# Designing a minibinder against a Sphingobacterium SnoaL-like domain-containing protein

Target sequence: MKPTVPTYCGNSPKMQLIADFNLAFAAGDIQKVLSYVHDDIQWEMLGDQIITGHEAIAAFIKEHANLQVVSWEVEDILSHGRLGSARGTVQLDKQTIYFADFYTFTSTAANAKIKKIKTLAISKTLQKGILPGF

Starting binder sequence: SIREELEAALEALERAIDRLEDRMAEADRRASSSDRPESGHNSAAMVFRLLRLKRMEARVEQMLRELEAQ

All structures and effects on binding described here were computed, and none was tested by experiment.

## The helical binding face

The first variant combined Arg52→Glu and Arg55→Thr in the binder's second helix, and the modelled interaction became much weaker. Arg52 had formed a salt bridge with target Asp48, while Arg55 had lain against target Phe60, Glu63, His64 and Leu67. No reliable bound arrangement emerged, so charge repulsion at Asp48 and lost packing were only plausible causes. The starting design remained the incumbent.

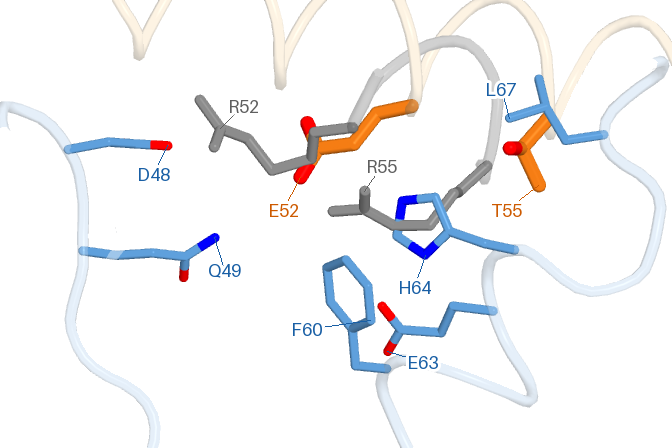
Arg52→Glu and Arg55→Thr, with old side chains in gray, new ones in orange, and target Asp48, Phe60, Glu63, His64 and Leu67 in blue. Here and below, any dashes link polar atoms that lie close in one sampled model; the text follows the consensus of the predictions, so the two can differ.

Met24→Ser in helix 1, together with Leu51→Met in helix 2, was predicted to impair binding severely. Met24 had only grazed target Gln95, Ser123 and Thr125, whereas Leu51 had rested on target Ile97. Branched leucine may have suited that hydrophobic spot better than flexible methionine, but the variant could not be placed with confidence, and neither mutation was kept.

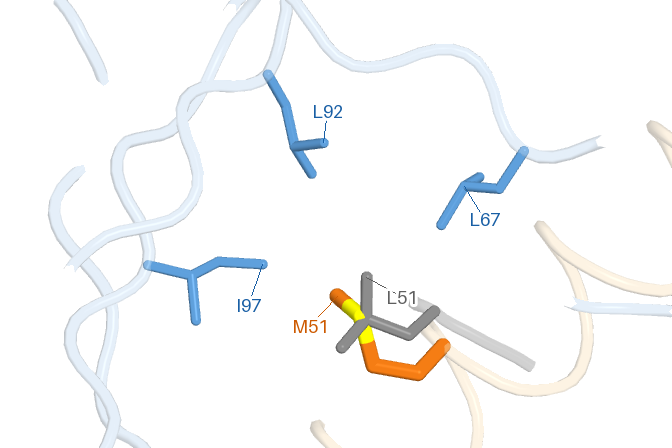
Leu51→Met, overlaid on the earlier design's pose, near target Leu67, Leu92 and Ile97.

Leu50→Gln and Arg55→Asn, both in helix 2, were computed to be highly unfavorable. Leu50 had contacted target Gln95, and Arg55 had reached across the target patch around His64. Both replacements offered less nonpolar surface, a possible explanation that the uncertain complex could not confirm. The incumbent stood.

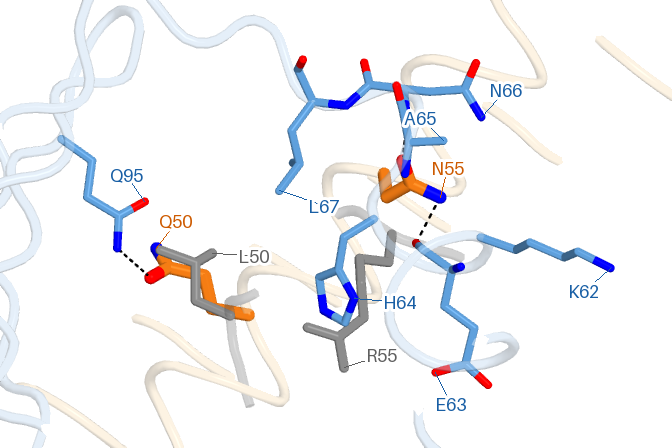
Leu50→Gln and Arg55→Asn with target Glu63, His64, Asn66, Leu67 and Gln95.

With Glu21→His in helix 1 and Val47→Trp and Gln62→Asn in helix 2, the modelled interaction weakened sharply. Glu21 had made a salt bridge to target Lys94, Val47 had nestled among target Ile97, Ala121, Ile122 and Ser123, and Gln62 had brushed target Asn66. Tryptophan may have been too bulky, and histidine gave up the negative charge. No dependable binding geometry was found, and the variant was dropped.

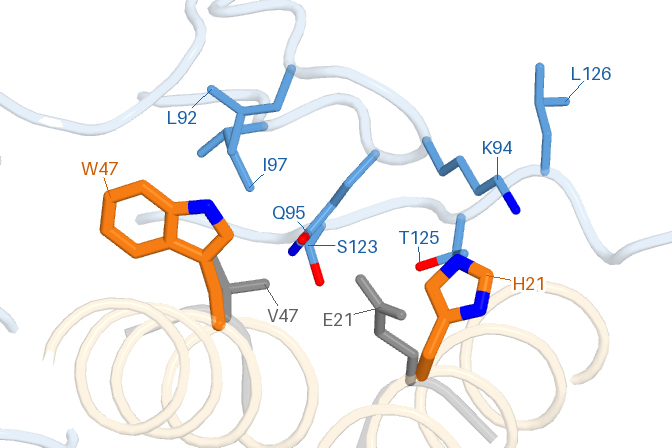
Val47→Trp and Glu21→His near target Lys94, Gln95, Ile97, Ser123 and Thr125.

## The binder loop and target Lys124

Asp28→Glu in helix 1, His41→Tyr in the loop and Gln62→Lys in helix 2 were together predicted to improve binding, and the variant became the incumbent. Glu28 preserved the aspartate's contacts with target Lys124 and Thr125, including hydrogen bonds to the Thr125 backbone and side chain. His41 had lacked a steady partner, but Tyr41 settled against target Tyr98, Ile122 and Lys124. Lys62, like the glutamine, only skimmed target Asn66.

The backbones of binder Glu38 and Gly40 also gained hydrogen bonds to target Lys124, and binder Asn42 paired backbone to backbone with target Ser123. Binder Ala25 and Val47 eased away from target Thr125 and Ala121, respectively. The larger aromatic ring may have anchored the loop, although its contribution was not isolated.

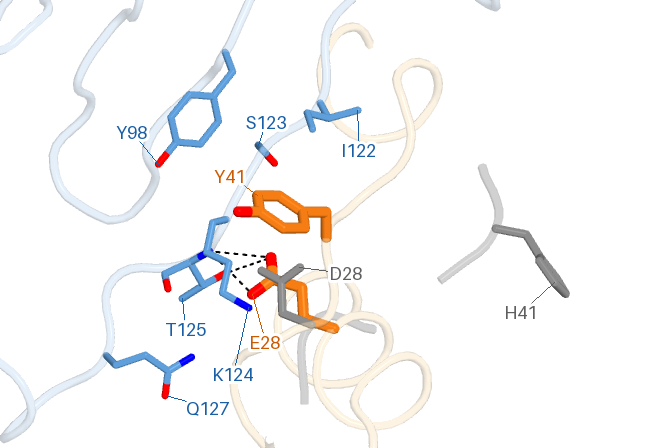
Asp28→Glu and His41→Tyr with target Tyr98, Ile122, Ser123, Lys124 and Thr125.

Arg23→Glu in helix 1 and Gly40→Ala in the loop left predicted binding about the same. Binder position 23 had no lasting target contact in either form. Ala40 lost the glycine's backbone hydrogen bond to target Lys124, while binder Ala25, Glu38 and Tyr41 gained contacts with target Thr125, Gln127 and Ser123, respectively. These shifts may have cancelled out, and the incumbent was retained.

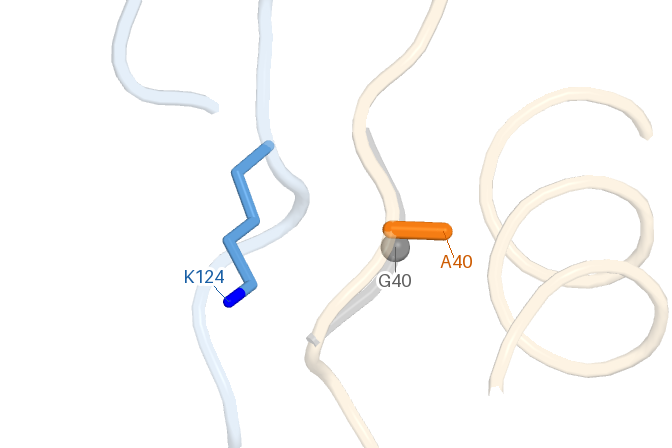
Gly40→Ala beside target Lys124.

The pairing of Gly40→Gln with Lys62→Tyr was computed to be strongly unfavorable and was discarded. Gln40 hydrogen-bonded to target Lys124 through its side chain in place of its backbone, and Tyr62 remained at the fringe of target Asn66. Binder Glu38 lost its backbone bond to Lys124, binder Arg55 left target Leu67, and binder Glu21 came near the like-charged target Asp93. Those costs apparently outweighed restored packing at target Thr125 and Ala121.

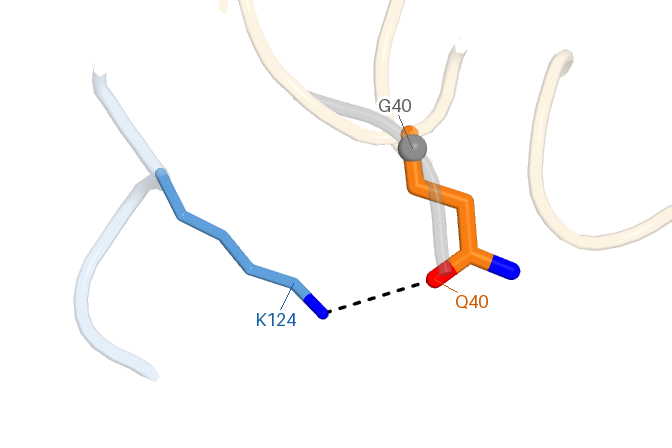
Gly40→Gln beside target Lys124.

## Helix 2 and the patch around target Leu67

After Lys54→Leu and Met56→Arg, the modelled interaction was essentially unchanged. Lys54 had leaned on target Leu92, whereas the shorter leucine made only glancing contact with target Leu67 and Leu92. Neither residue at position 56 engaged the target steadily. New packing of binder Glu21 and Met24 against target Lys94 and Gln95 may have compensated. The pair was not adopted.

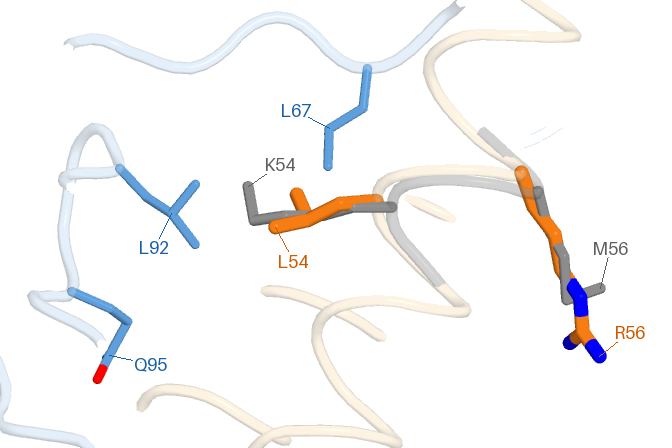
Lys54→Leu and Met56→Arg with target Leu67, Leu92 and Gln95.

A variant carrying Ala25→Pro, Ala45→Leu and Arg55→Lys was predicted to impair binding greatly. The two alanines had lightly touched target Thr125 and Gly47, respectively. Proline could have distorted helix 1, leucine could have crowded the target loop, and lysine might not have reproduced the broad contact of Arg55. With no trustworthy complex, these possibilities stayed unresolved, and the incumbent held.

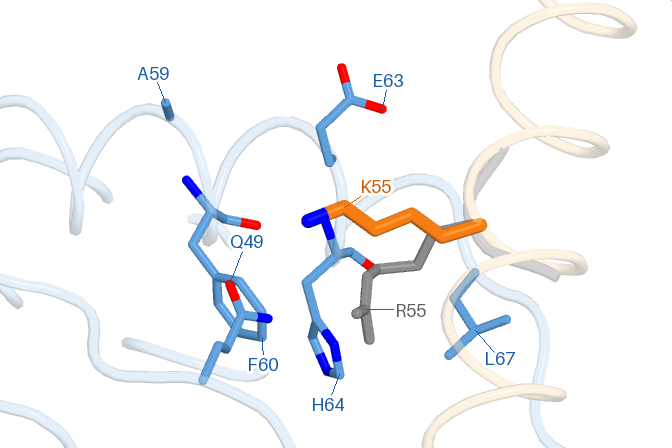
Arg55→Lys, overlaid on the earlier design's pose, near target Phe60, Glu63, His64 and Leu67.

Arg55→Met and Ala58→Gly made the modelled interaction stronger, and both were carried forward. Met55 gave up target Phe60 but stayed against target Glu63, His64 and Leu67, and Gly58 retained little of the alanine's contact with target Asn66. Meanwhile, binder Leu51 and Lys54 reached target Leu67, and binder Arg59 met target Asn66. The smaller side chains may jointly have let helix 2 settle more snugly, with methionine supplying a flexible, nonpolar surface.

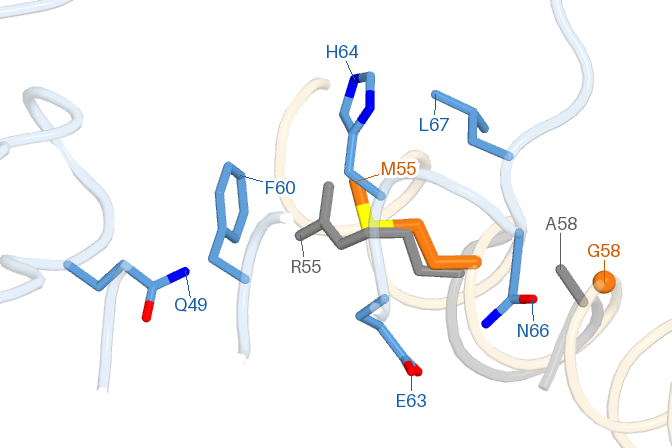
Arg55→Met and Ala58→Gly with target Phe60, Glu63, His64, Asn66 and Leu67.

## The flanks near target Gln127 and Asn66

The loop mutations Glu38→Asp and Ser39→Glu were computed to be unfavorable. In the incumbent, Glu38 both touched and hydrogen-bonded to target Gln127. Asp38 kept the backbone bond to target Lys124 but lost Gln127, probably for lack of reach. Position 39 stayed marginal to Lys124, and binder Ala25 regained contact with target Thr125. Neither mutation was retained.

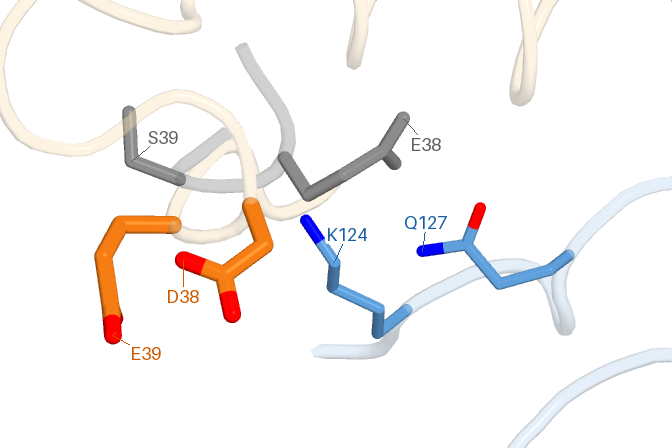
Glu38→Asp and Ser39→Glu near target Lys124 and Gln127.

Introducing Glu28→His and Met55→Ile weakened the modelled interaction greatly, leaving the incumbent in place. His28 traded the glutamate's contacts with target Lys124 and Thr125 for packing and a hydrogen bond at target Gln127, while Ile55 touched the same residues as methionine. Binder Glu38 and Gly40 lost their backbone bonds to Lys124, and binder Glu21 lost a hydrogen bond to target Gln95. Helix 1 gained some packing, but the disrupted polar network seemed to matter more.

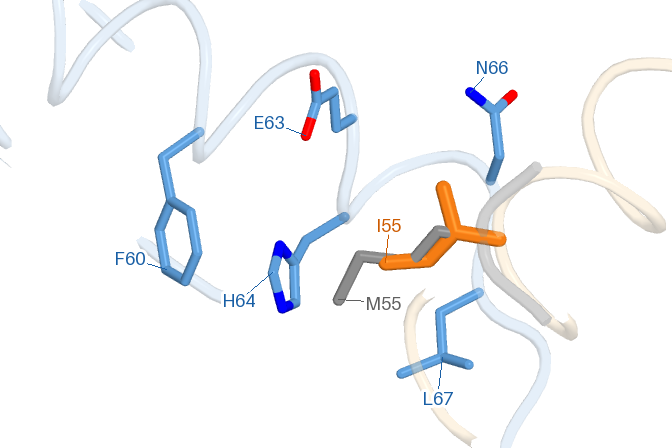
Met55→Ile among target Phe60, Glu63, His64, Asn66 and Leu67.

Ser39→Asp with Lys62→Arg was predicted to impair binding and was set aside. Arg62 turned a faint contact with target Asn66 into a hydrogen bond, but Asp39 lost the serine's light touch on target Lys124. The backbone pairing of binder Ala44 with target Ala121 also disappeared. These mixed changes did not clearly explain the result.

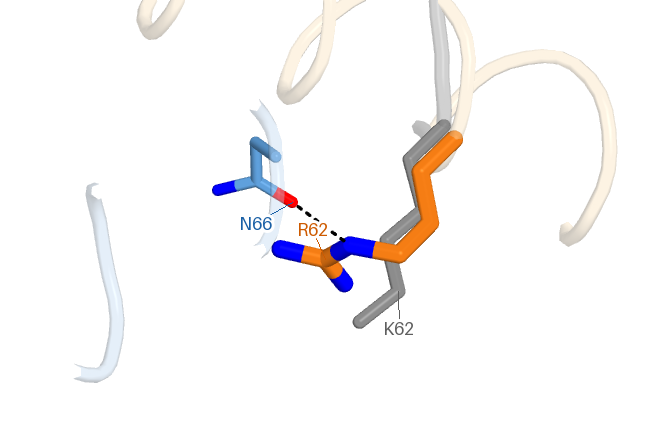
Lys62→Arg beside target Asn66.

## The start of helix 2 and the target strands

The modelled interaction became far weaker with Ala45→Val and Phe48→Leu. Binder Phe48 had covered target Met45, Asp48 and Ala121, and binder Ala45 had sat just within reach of target Gly47. Leucine may have covered less of this surface than the flat ring, and β-branched valine is less suited to a helix. The variant's placement was uncertain, and it went no further.

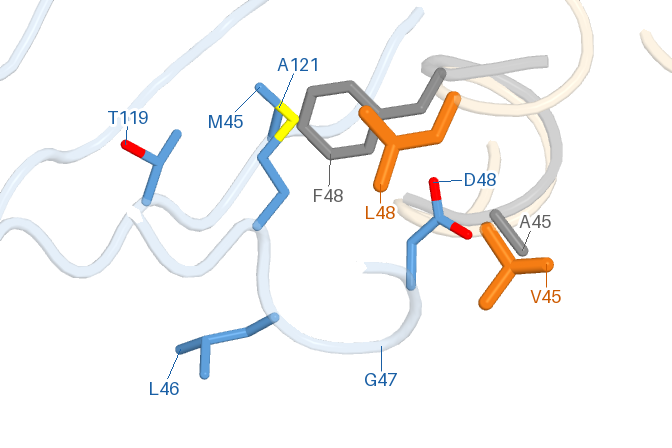
Phe48→Leu and Ala45→Val with target Met45, Gly47, Asp48, Thr119 and Ala121.

Glu28→Asp, a return to the starting residue, and Arg52→Tyr were together computed to be very unfavorable. Asp28 kept its hydrogen bonds to target Thr125 but lost target Lys124. Tyr52 found no steady partner to replace the salt bridge with target Asp48. Binder Glu38 and Tyr41 also lost their holds on Lys124, as did binder Ala44 on target Ala121. Either the missing charge pair or the loosened loop could have been responsible, and the incumbent remained.

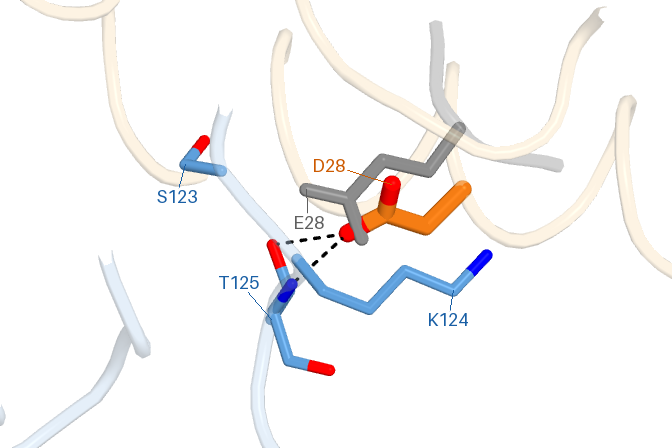
Glu28→Asp near target Ser123, Lys124 and Thr125.

Ala44→Pro and Met56→Arg were predicted to improve binding, and both entered the incumbent. Proline, which has no amide hydrogen, gave up the alanine's backbone bond to target Ala121 and lightly met target Leu46, Ala121 and Ile122. Binder Val47 regained its packing against Ala121, while position 56 stayed peripheral to target Glu63. Proline may have steadied the beginning of helix 2. Met56→Arg had earlier appeared in a neutral pair, which hinted at a role for proline without isolating it.

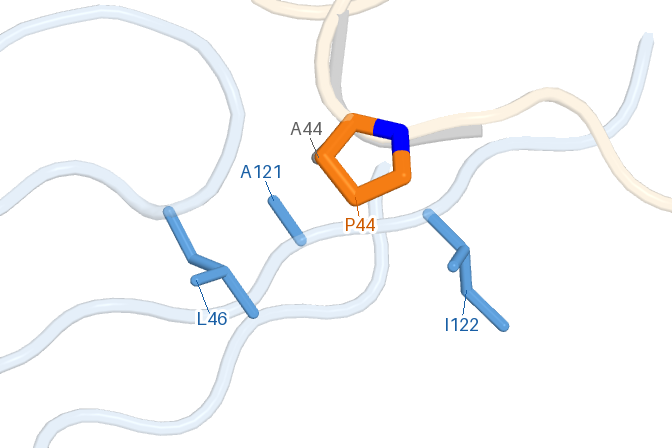
Ala44→Pro beside target Leu46, Ala121 and Ile122.

## The whole interface

The best design carried Asp28→Glu, His41→Tyr, Ala44→Pro, Arg55→Met, Met56→Arg, Ala58→Gly and Gln62→Lys, and its modelled interaction was much stronger than that of the starting design.

Final binder sequence: SIREELEAALEALERAIDRLEDRMAEAERRASSSDRPESGYNSPAMVFRLLRLKMREGRVEKMLRELEAQ

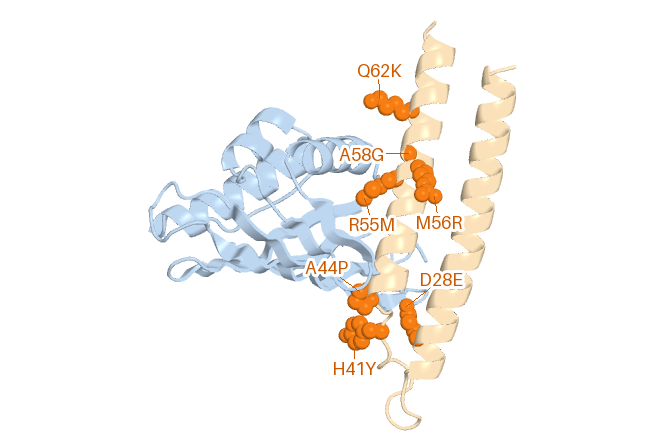
The final complex, with the target in pale blue, the binder in pale orange and side chains that differ from the start as orange spheres.

The predictions favored a hydrophobic center on helix 2: compact Val47 against target Ile97 and Ala121 through Ser123, aromatic Phe48 over target Met45, Leu50 at target Gln95, and Leu51 between target Leu67 and Ile97. Near target His64 and Leu67, they favored flexible Met55 combined with small Gly58. Complementary charges ringed this center, with binder Glu21, Arg52 and Arg59 facing target Lys94, Asp48 and Glu63, respectively.

Along target residues 122 to 127, the predictions favored long acidic side chains at binder positions 28 and 38, an aromatic tyrosine at 41, and a loop backbone able to hydrogen-bond with target Ser123 and Lys124. Proline was accommodated at binder position 44, even at the cost of a backbone bond.

Changes to avoid, by the same predictions, included added bulk at binder positions 45 or 47, a smaller side chain at 48, loss of the positive charge at 52, short polar residues at 55, and proline within helix 1. Because every variant combined mutations, each of these preferences remained an inference.